# Reviewing minibinder mutations against a Bacteroidota heavy-metal-associated domain

A lysine stands at the edge of a leucine-rich patch on the target, a heavy-metal-associated domain-containing protein from Bacteroidota. It offers a binder three kinds of contact: a charged tip, a hydrocarbon stem and a backbone carbonyl. Every complex described here was modeled, and every binding outcome is a prediction drawn from those models, not a measurement.

Target sequence: MRNLKIFSTDIENRTQVKDVSTAICSLFPGSIVTVDLEDCDKVLRVDGNIPSSEYIISLLSKLGFRCQELE

Starting minibinder, 91 residues: QSSEELEFDIRILLTVIYIKFKKMGNPKELYNEFLKEIESEDEEHKKIILSILNKLADKDIKGIAEILEKVLESLGDENFEEILEEILNNQ

Here is the predicted structure of the unmutated complex.
Amino acid sequence: MRNLKIFSTDIENRTQVKDVSTAICSLFPGSIVTVDLEDCDKVLRVDGNIPSSEYIISLLSKLGFRCQELE
Amino acid sequence: QSSEELEFDIRILLTVIYIKFKKMGNPKELYNEFLKEIESEDEEHKKIILSILNKLADKDIKGIAEILEKVLESLGDENFEEILEEILNNQ
């Protein structure tokens, strides 16, 4: 079941976006991942089959990023 | 802890190892870094992760990628522990 998960992060550059996107797509294949680097909250959007936002939060934390679910 | 939660915790950690390895390319540095990160994990997670890391220590980049891909594909299988043993012993 596809869902959209949205997070506030401290992702800063396109290399980091690529790392995060690769990690999320490795964990949840078929996910569409975007990061709004122009936004002050560096909003991460994950559109995929994500059972719980805690998986994204834990993944980003282990990659060295702050991550807090919006909503 | 349910087995589903354990599966996802292991999957997350292996995914992080995979991403960091691709950036570092040095198995020894990767091994040392993850020893620190797993210190707070429960003992069952540590055992599984350490067995995988120990096998990776003597592999080149291609061998590491192949092992991690097979392990990640096998997570969630009812026979995961048997499959993991086969993956690690067959290399």

That lysine is the target's K62. It shares a helix with Y55, L59 and L63, while a second target helix presents D19, T22, A23, S26 and L27 and leads into a loop holding F28 and P29. The starting binder laid its first helix across this surface. Each candidate was made from the best design so far, called the reference, and compared with it.

## I19T

The mutation I19T lowered predicted affinity. The binder's I19 had rested against the target's D19, T22 and L63, and with threonine there the complex could not be modeled with confidence. Threonine keeps the branched shape of isoleucine but is shorter and carries a hydroxyl, so it probably covered L63 less well. The starting design remained the reference.

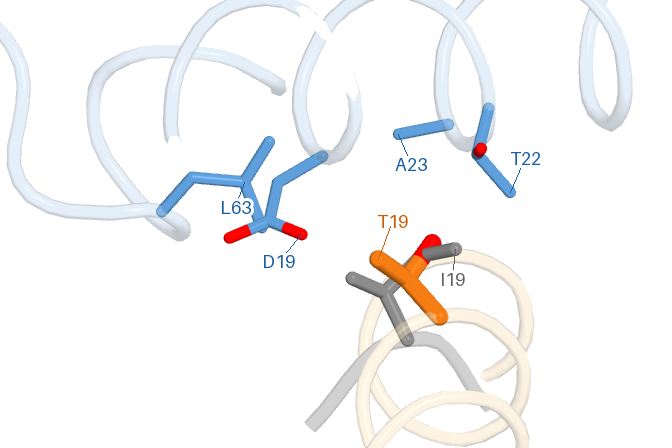
I19T beside target D19, T22, A23 and L63, with the old side chain in gray, the new one in orange and target residues in blue. In every panel, a dashed line is a polar contact in that particular model; the description keeps to bonds found in a majority of the models.

## F8L and E41D

Predicted affinity was essentially unchanged by F8L with E41D. Leucine at binder position 8 met the target's F28 and Y55 as phenylalanine had, suggesting that an aromatic ring was not required. In a binder loop, the shorter D41 lost the salt bridge that E41 had made with target K62. Either both changes mattered little or they offset each other, and neither was kept.

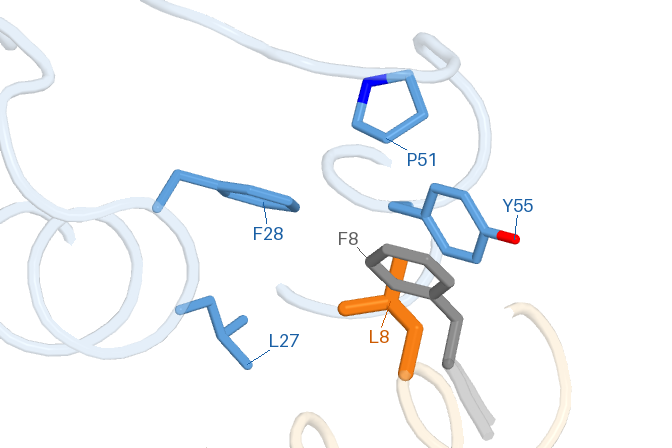
F8L with target L27, F28, P51 and Y55.

## I12Y, L13V and T15S

Combining I12Y, L13V and T15S produced a large predicted loss. The binder's I12 had occupied the middle of the site, touching target L27, Y55, L59 and K62, while L13 lay against K62 and T15 against A23 and L59. The candidate had no reliable pose. Tyrosine may have been too bulky for the center, and the two smaller side chains may have left gaps, but these effects could not be separated. The set was discarded.

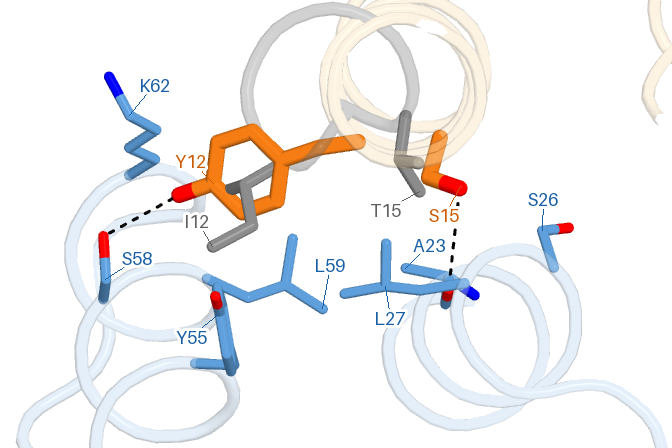
I12Y and T15S among target A23, S26, L27, Y55, L59 and K62.

## R11I and K20Q

The pair R11I and K20Q was expected to hurt binding. Binder R11 had leaned on target L27, and binder K20 had donated a hydrogen bond to the backbone of K62. Both mutations removed a long, positively charged side chain from the border of the interface, where such residues can reach exposed carbonyls. No dependable placement emerged to show which removal mattered, and the reference stayed as it was.

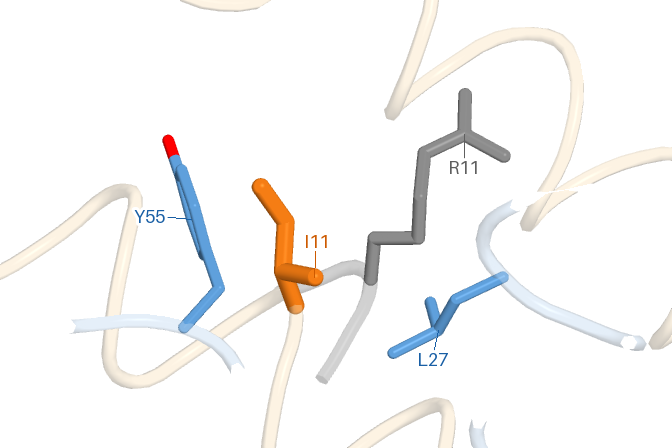
R11I near target L27 and Y55.

## V16I and I19T

With V16I and I19T together, predicted affinity was far lower, and the binder's position was uncertain. Its V16 had sat against target K62 and L63, one helical turn from I19, which also touched L63. Since I19T alone had cost less against the same reference, V16I appeared to add to the damage, perhaps because its extra carbon crowded a close fit. Both were dropped.

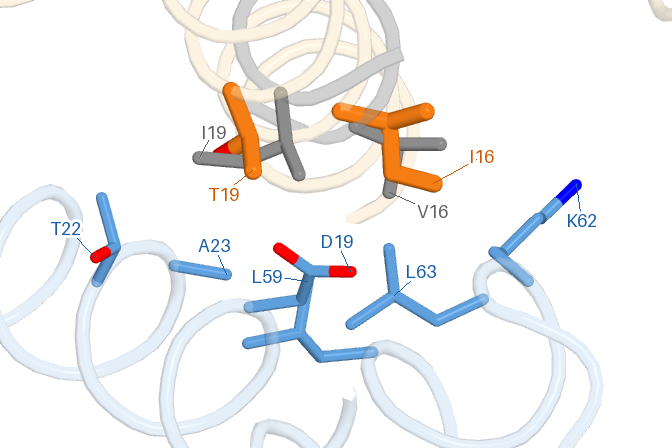
V16I and I19T facing target D19, T22, A23, L59, K62 and L63.

## F8M

F8M brought a predicted gain. Methionine at binder position 8 touched the same target residues as phenylalanine, F28 and Y55, so the contacts alone did not explain the difference. Its flexible, unbranched chain may have settled more easily between the two rings, and its sulfur is a good partner for aromatic faces. This candidate became the reference.

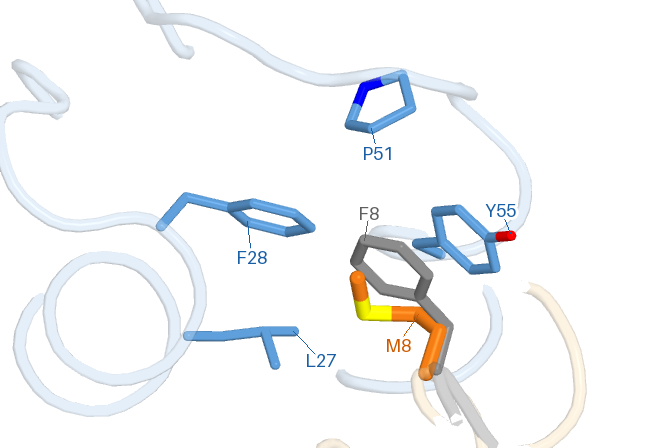
F8M next to target L27, F28, P51 and Y55.

## M8H, I12V and K20H

Predicted affinity decreased sharply with M8H, I12V and K20H. Histidine put a polar ring where binder M8 had met target F28 and Y55, and valine shortened the central I12. Binder K20 only grazed K62 in this reference. Weakened hydrophobic packing was a plausible cause, although the model was too uncertain to show new contacts. None of these was carried forward.

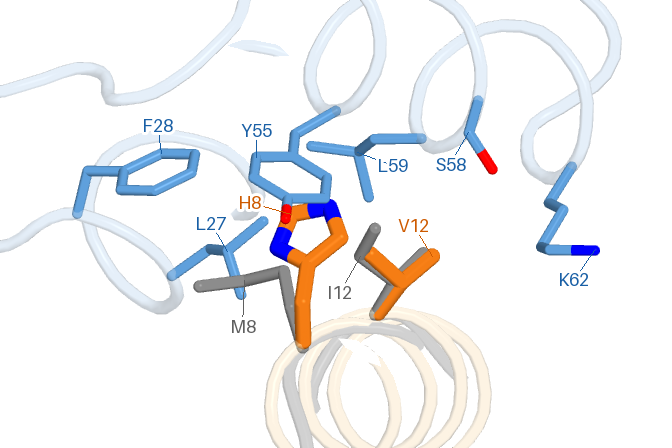
M8H and I12V, laid onto the earlier design's pose, with target L27, F28, Y55, L59 and K62.

## R11K, T15I and G76N

Together, R11K, T15I and G76N raised predicted affinity. Binder T15 had touched only target A23 in the reference, whereas isoleucine reached A23, S26 and L27. In a binder loop, G76 had made no lasting contact, but asparagine hydrogen-bonded to the backbone of S26 and lay against P29. K11 rested on L27, giving up the hydrogen bond that arginine had made to its backbone, and binder K20 regained its bond to the backbone of K62.

Broader nonpolar coverage and a new polar anchor were both reasonable explanations, though no mutation was tested alone. All three entered the reference.

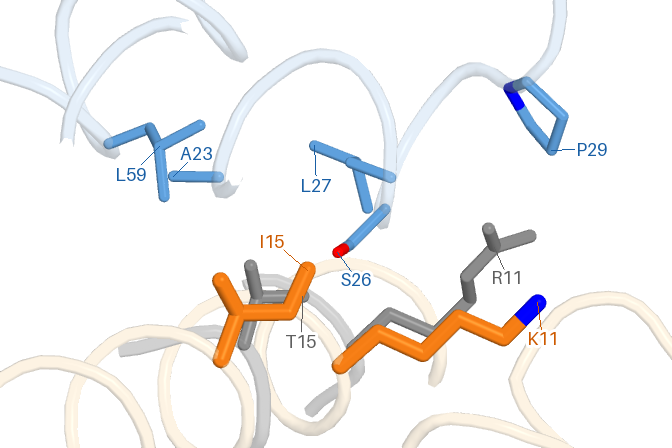
T15I and R11K with target A23, S26, L27, P29 and L59.

## E73S

E73S left predicted affinity about where it was. Position 73 lies in the binder's fourth helix, and neither glutamate nor serine held a contact with the target. Removing this charge apparently mattered little, and the reference kept E73.

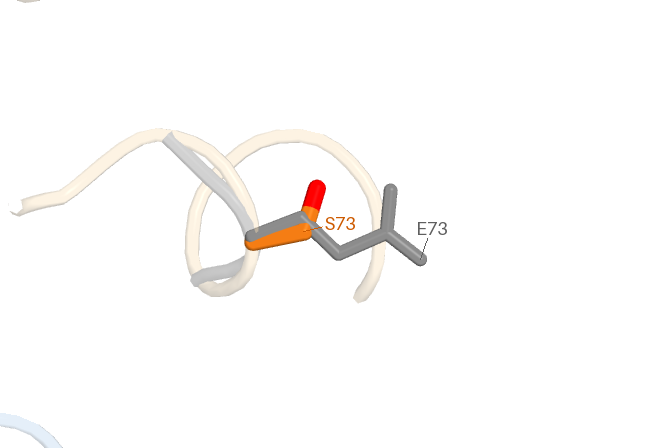
E73S, with no target residue close enough to be drawn.

## I15E and E41F

A predicted loss followed I15E with E41F. Binder E15 formed a hydrogen bond to target S26 and still touched L27, but lost isoleucine's contact with A23. Elsewhere, binder M8 came away from L27 and I12 from K62. F41 only brushed K62, as E41 did in this reference. The new hydrogen bond probably could not repay the cost of placing a charge on a largely nonpolar surface. The pair was not kept.

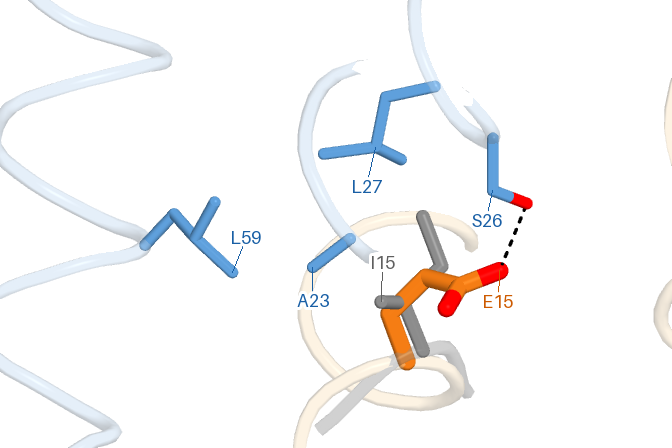
I15E against target A23, S26, L27 and L59.

## L13N, I15R and N76A

Predicted affinity was much lower with L13N, I15R and N76A. Binder N13 stayed against target K62 and added a hydrogen bond to it. However, R15 retained only A23 among isoleucine's partners, and A76 lost the backbone bond to S26, scarcely reaching that residue or P29. Contacts from binder M8 to L27, I19 to D19 and L75 to S26 also disappeared. The losses ran along one target helix, suggesting that this side of the interface had loosened. The reference was retained.

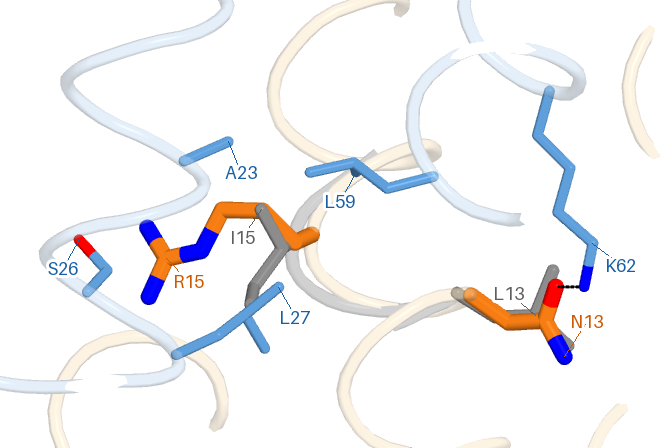
L13N and I15R with target A23, S26, L27, L59 and K62.

## L13Q and K59Q

L13Q with K59Q was expected to help binding. Binder L13 had simply lain against target K62, whereas glutamine formed a hydrogen bond with it. An amide suits a lysine at the edge of an interface, and N13 had made a similar bond. Binder position 59, in a loop, had no steady target contact before or after. The visible change pointed to Q13, although a contribution from Q59 could not be excluded. Both joined the reference.

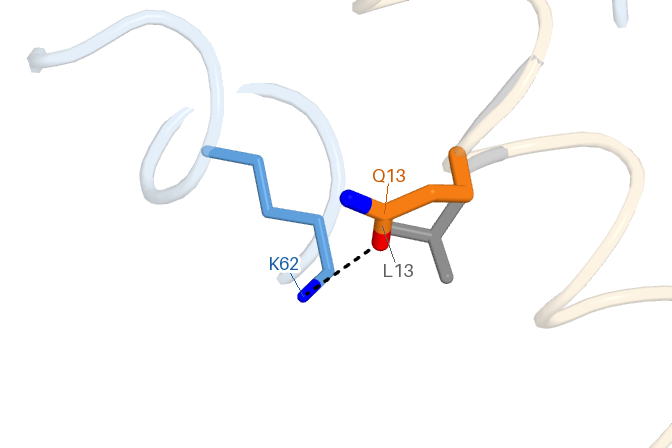
L13Q beside target K62.

## L72F

The mutation L72F decreased predicted affinity. Leucine at this position in the binder's fourth helix had hardly reached target S26. Phenylalanine made fuller contact with it, but binder L75 lost its own contact with the same serine. The larger ring seemed to displace an existing interaction, so L72 stayed.

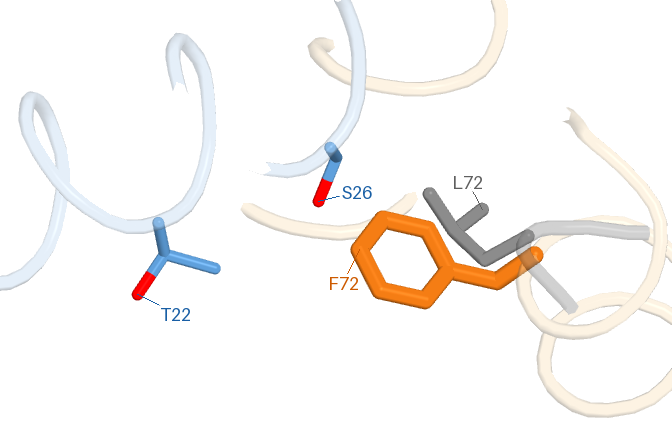
L72F near target T22 and S26.

## K20L, E41L and L72A

K20L, E41L and L72A gave a large predicted loss. Binder K20 had hydrogen-bonded to the backbone of target K62, and E41 had formed a salt bridge with its side chain. Leucine can do neither, and both replacements lost touch with the target. A72 gave up a marginal contact with S26, while binder Q13 gained packing against K62. Removing two polar links to the lysine was a likely cause, though shrinking L72 could also have disturbed the binder's own packing. The candidate was set aside.

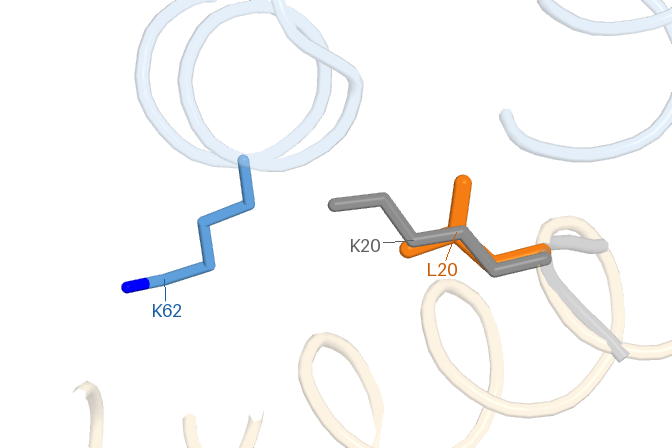
K20L with target K62.

## I12Y, I19K and K20E

Predicted affinity fell steeply with I12Y, I19K and K20E, and no trustworthy pose was obtained. Tyrosine again replaced the binder's central isoleucine. Lysine at binder position 19 might in principle have paired with target D19, but it brought a charge to a spot that also covered L63. Glutamate at position 20 could not donate lysine's hydrogen bond to the K62 backbone. Any of these could have contributed, and none was adopted.

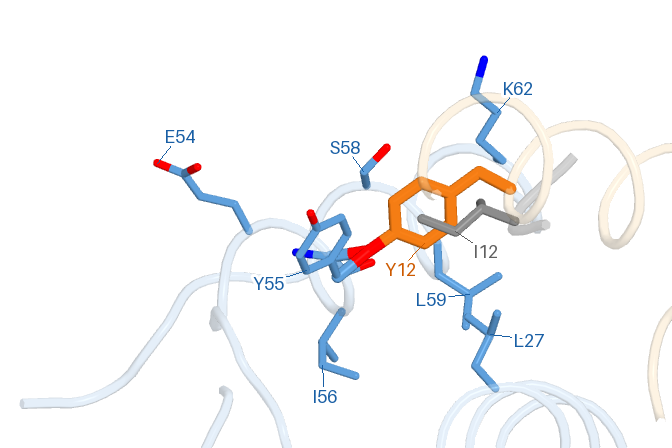
I12Y among target L27, E54, Y55, S58, L59 and K62.

## K11E

On its own, K11E was expected to hurt binding substantially. Glutamate touched target L27 more fully than binder K11 had, yet binder L75 lost its contact with S26 and N76 lost its hydrogen bond to that residue's backbone. L27 lies at the end of a helix, where exposed carbonyls tend to favor a nearby positive charge. Reversing the charge may therefore have unsettled this corner. K11 was retained.

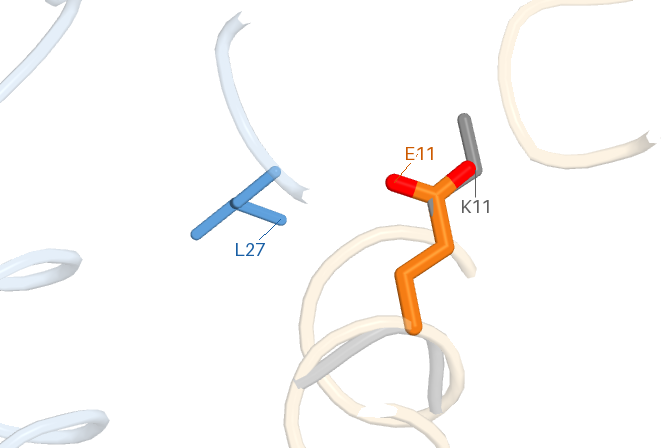
K11E beside target L27.

## Q1P and I10V

Predicted affinity was lower with Q1P and I10V. Neither the binder's first residue nor position 10 in its first helix held a target contact, before or after. The contacts offered no explanation, though an indirect effect on helix packing was possible. Both mutations were left behind.

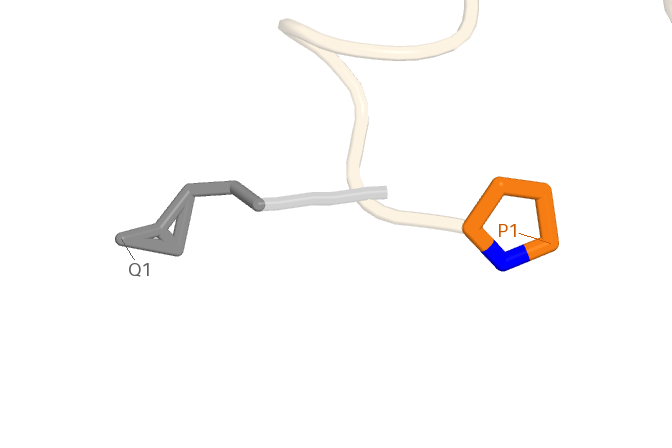
Q1P, with the old binder laid onto the new pose and no target residue close enough to be drawn.

## S3A, I64T and D77E

Predicted affinity increased with S3A, I64T and D77E. These sit in the binder's first helix, fourth helix and a loop, respectively, and none made steady contact with the target in either form. Alanine favors helices more than serine does, but the source of the gain remained unclear. All three were carried forward.

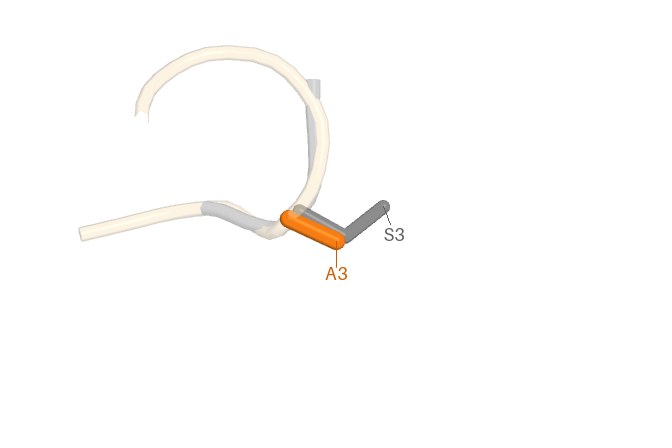
S3A, with no target residue near enough to be drawn.

## The resulting design

That candidate was the best overall, with a confidently modeled interface and much higher predicted affinity than the start. It carried S3A, F8M, R11K, L13Q, T15I, K59Q, I64T, G76N and D77E.

Final sequence: QSAEELEMDIKIQLIVIYIKFKKMGNPKELYNEFLKEIESEDEEHKKIILSILNKLADQDIKGTAEILEKVLESLNEENFEEILEEILNNQ

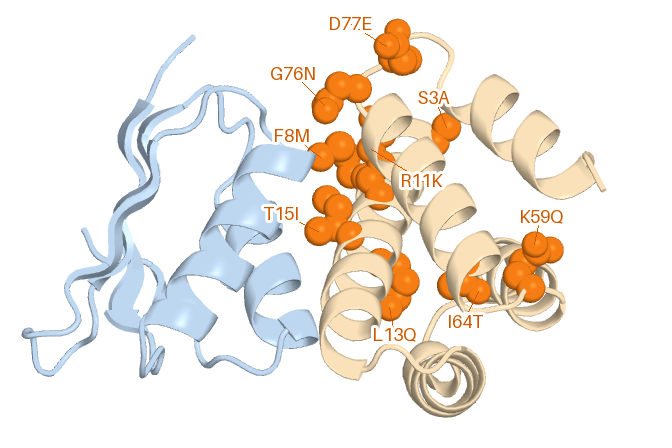
The final complex, with the target in pale blue, the binder in pale orange and side chains that differ from the start as orange spheres.

## What this target wants from a binder

The predictions favored a stripe of medium-sized hydrophobic side chains along the binder's first helix. M8 met target L27, F28 and Y55, and I12 filled the center among L27, Y55, S58, L59 and K62. I15 covered A23, S26 and L27, V16 met K62 and L63, and I19 lay across D19, A23 and L63.

Around that stripe, the favored design had salt bridges from binder K23 to target D19 and from E41 to K62. Binder L75 rested on S26, while N76 bonded to its backbone and touched P29. The predictions also favored lysine over glutamate at position 11, and leaned toward K20 and Q13, although their hydrogen bonds to K62 did not appear in every model, including the final one.

The clearest things to avoid, each predicted to hurt when tested alone, were glutamate at 11, threonine at 19 and phenylalanine at 72. Evidence from combined mutations also argued against resizing I12 or V16, placing a charge at 15, or stripping away both polar partners of K62.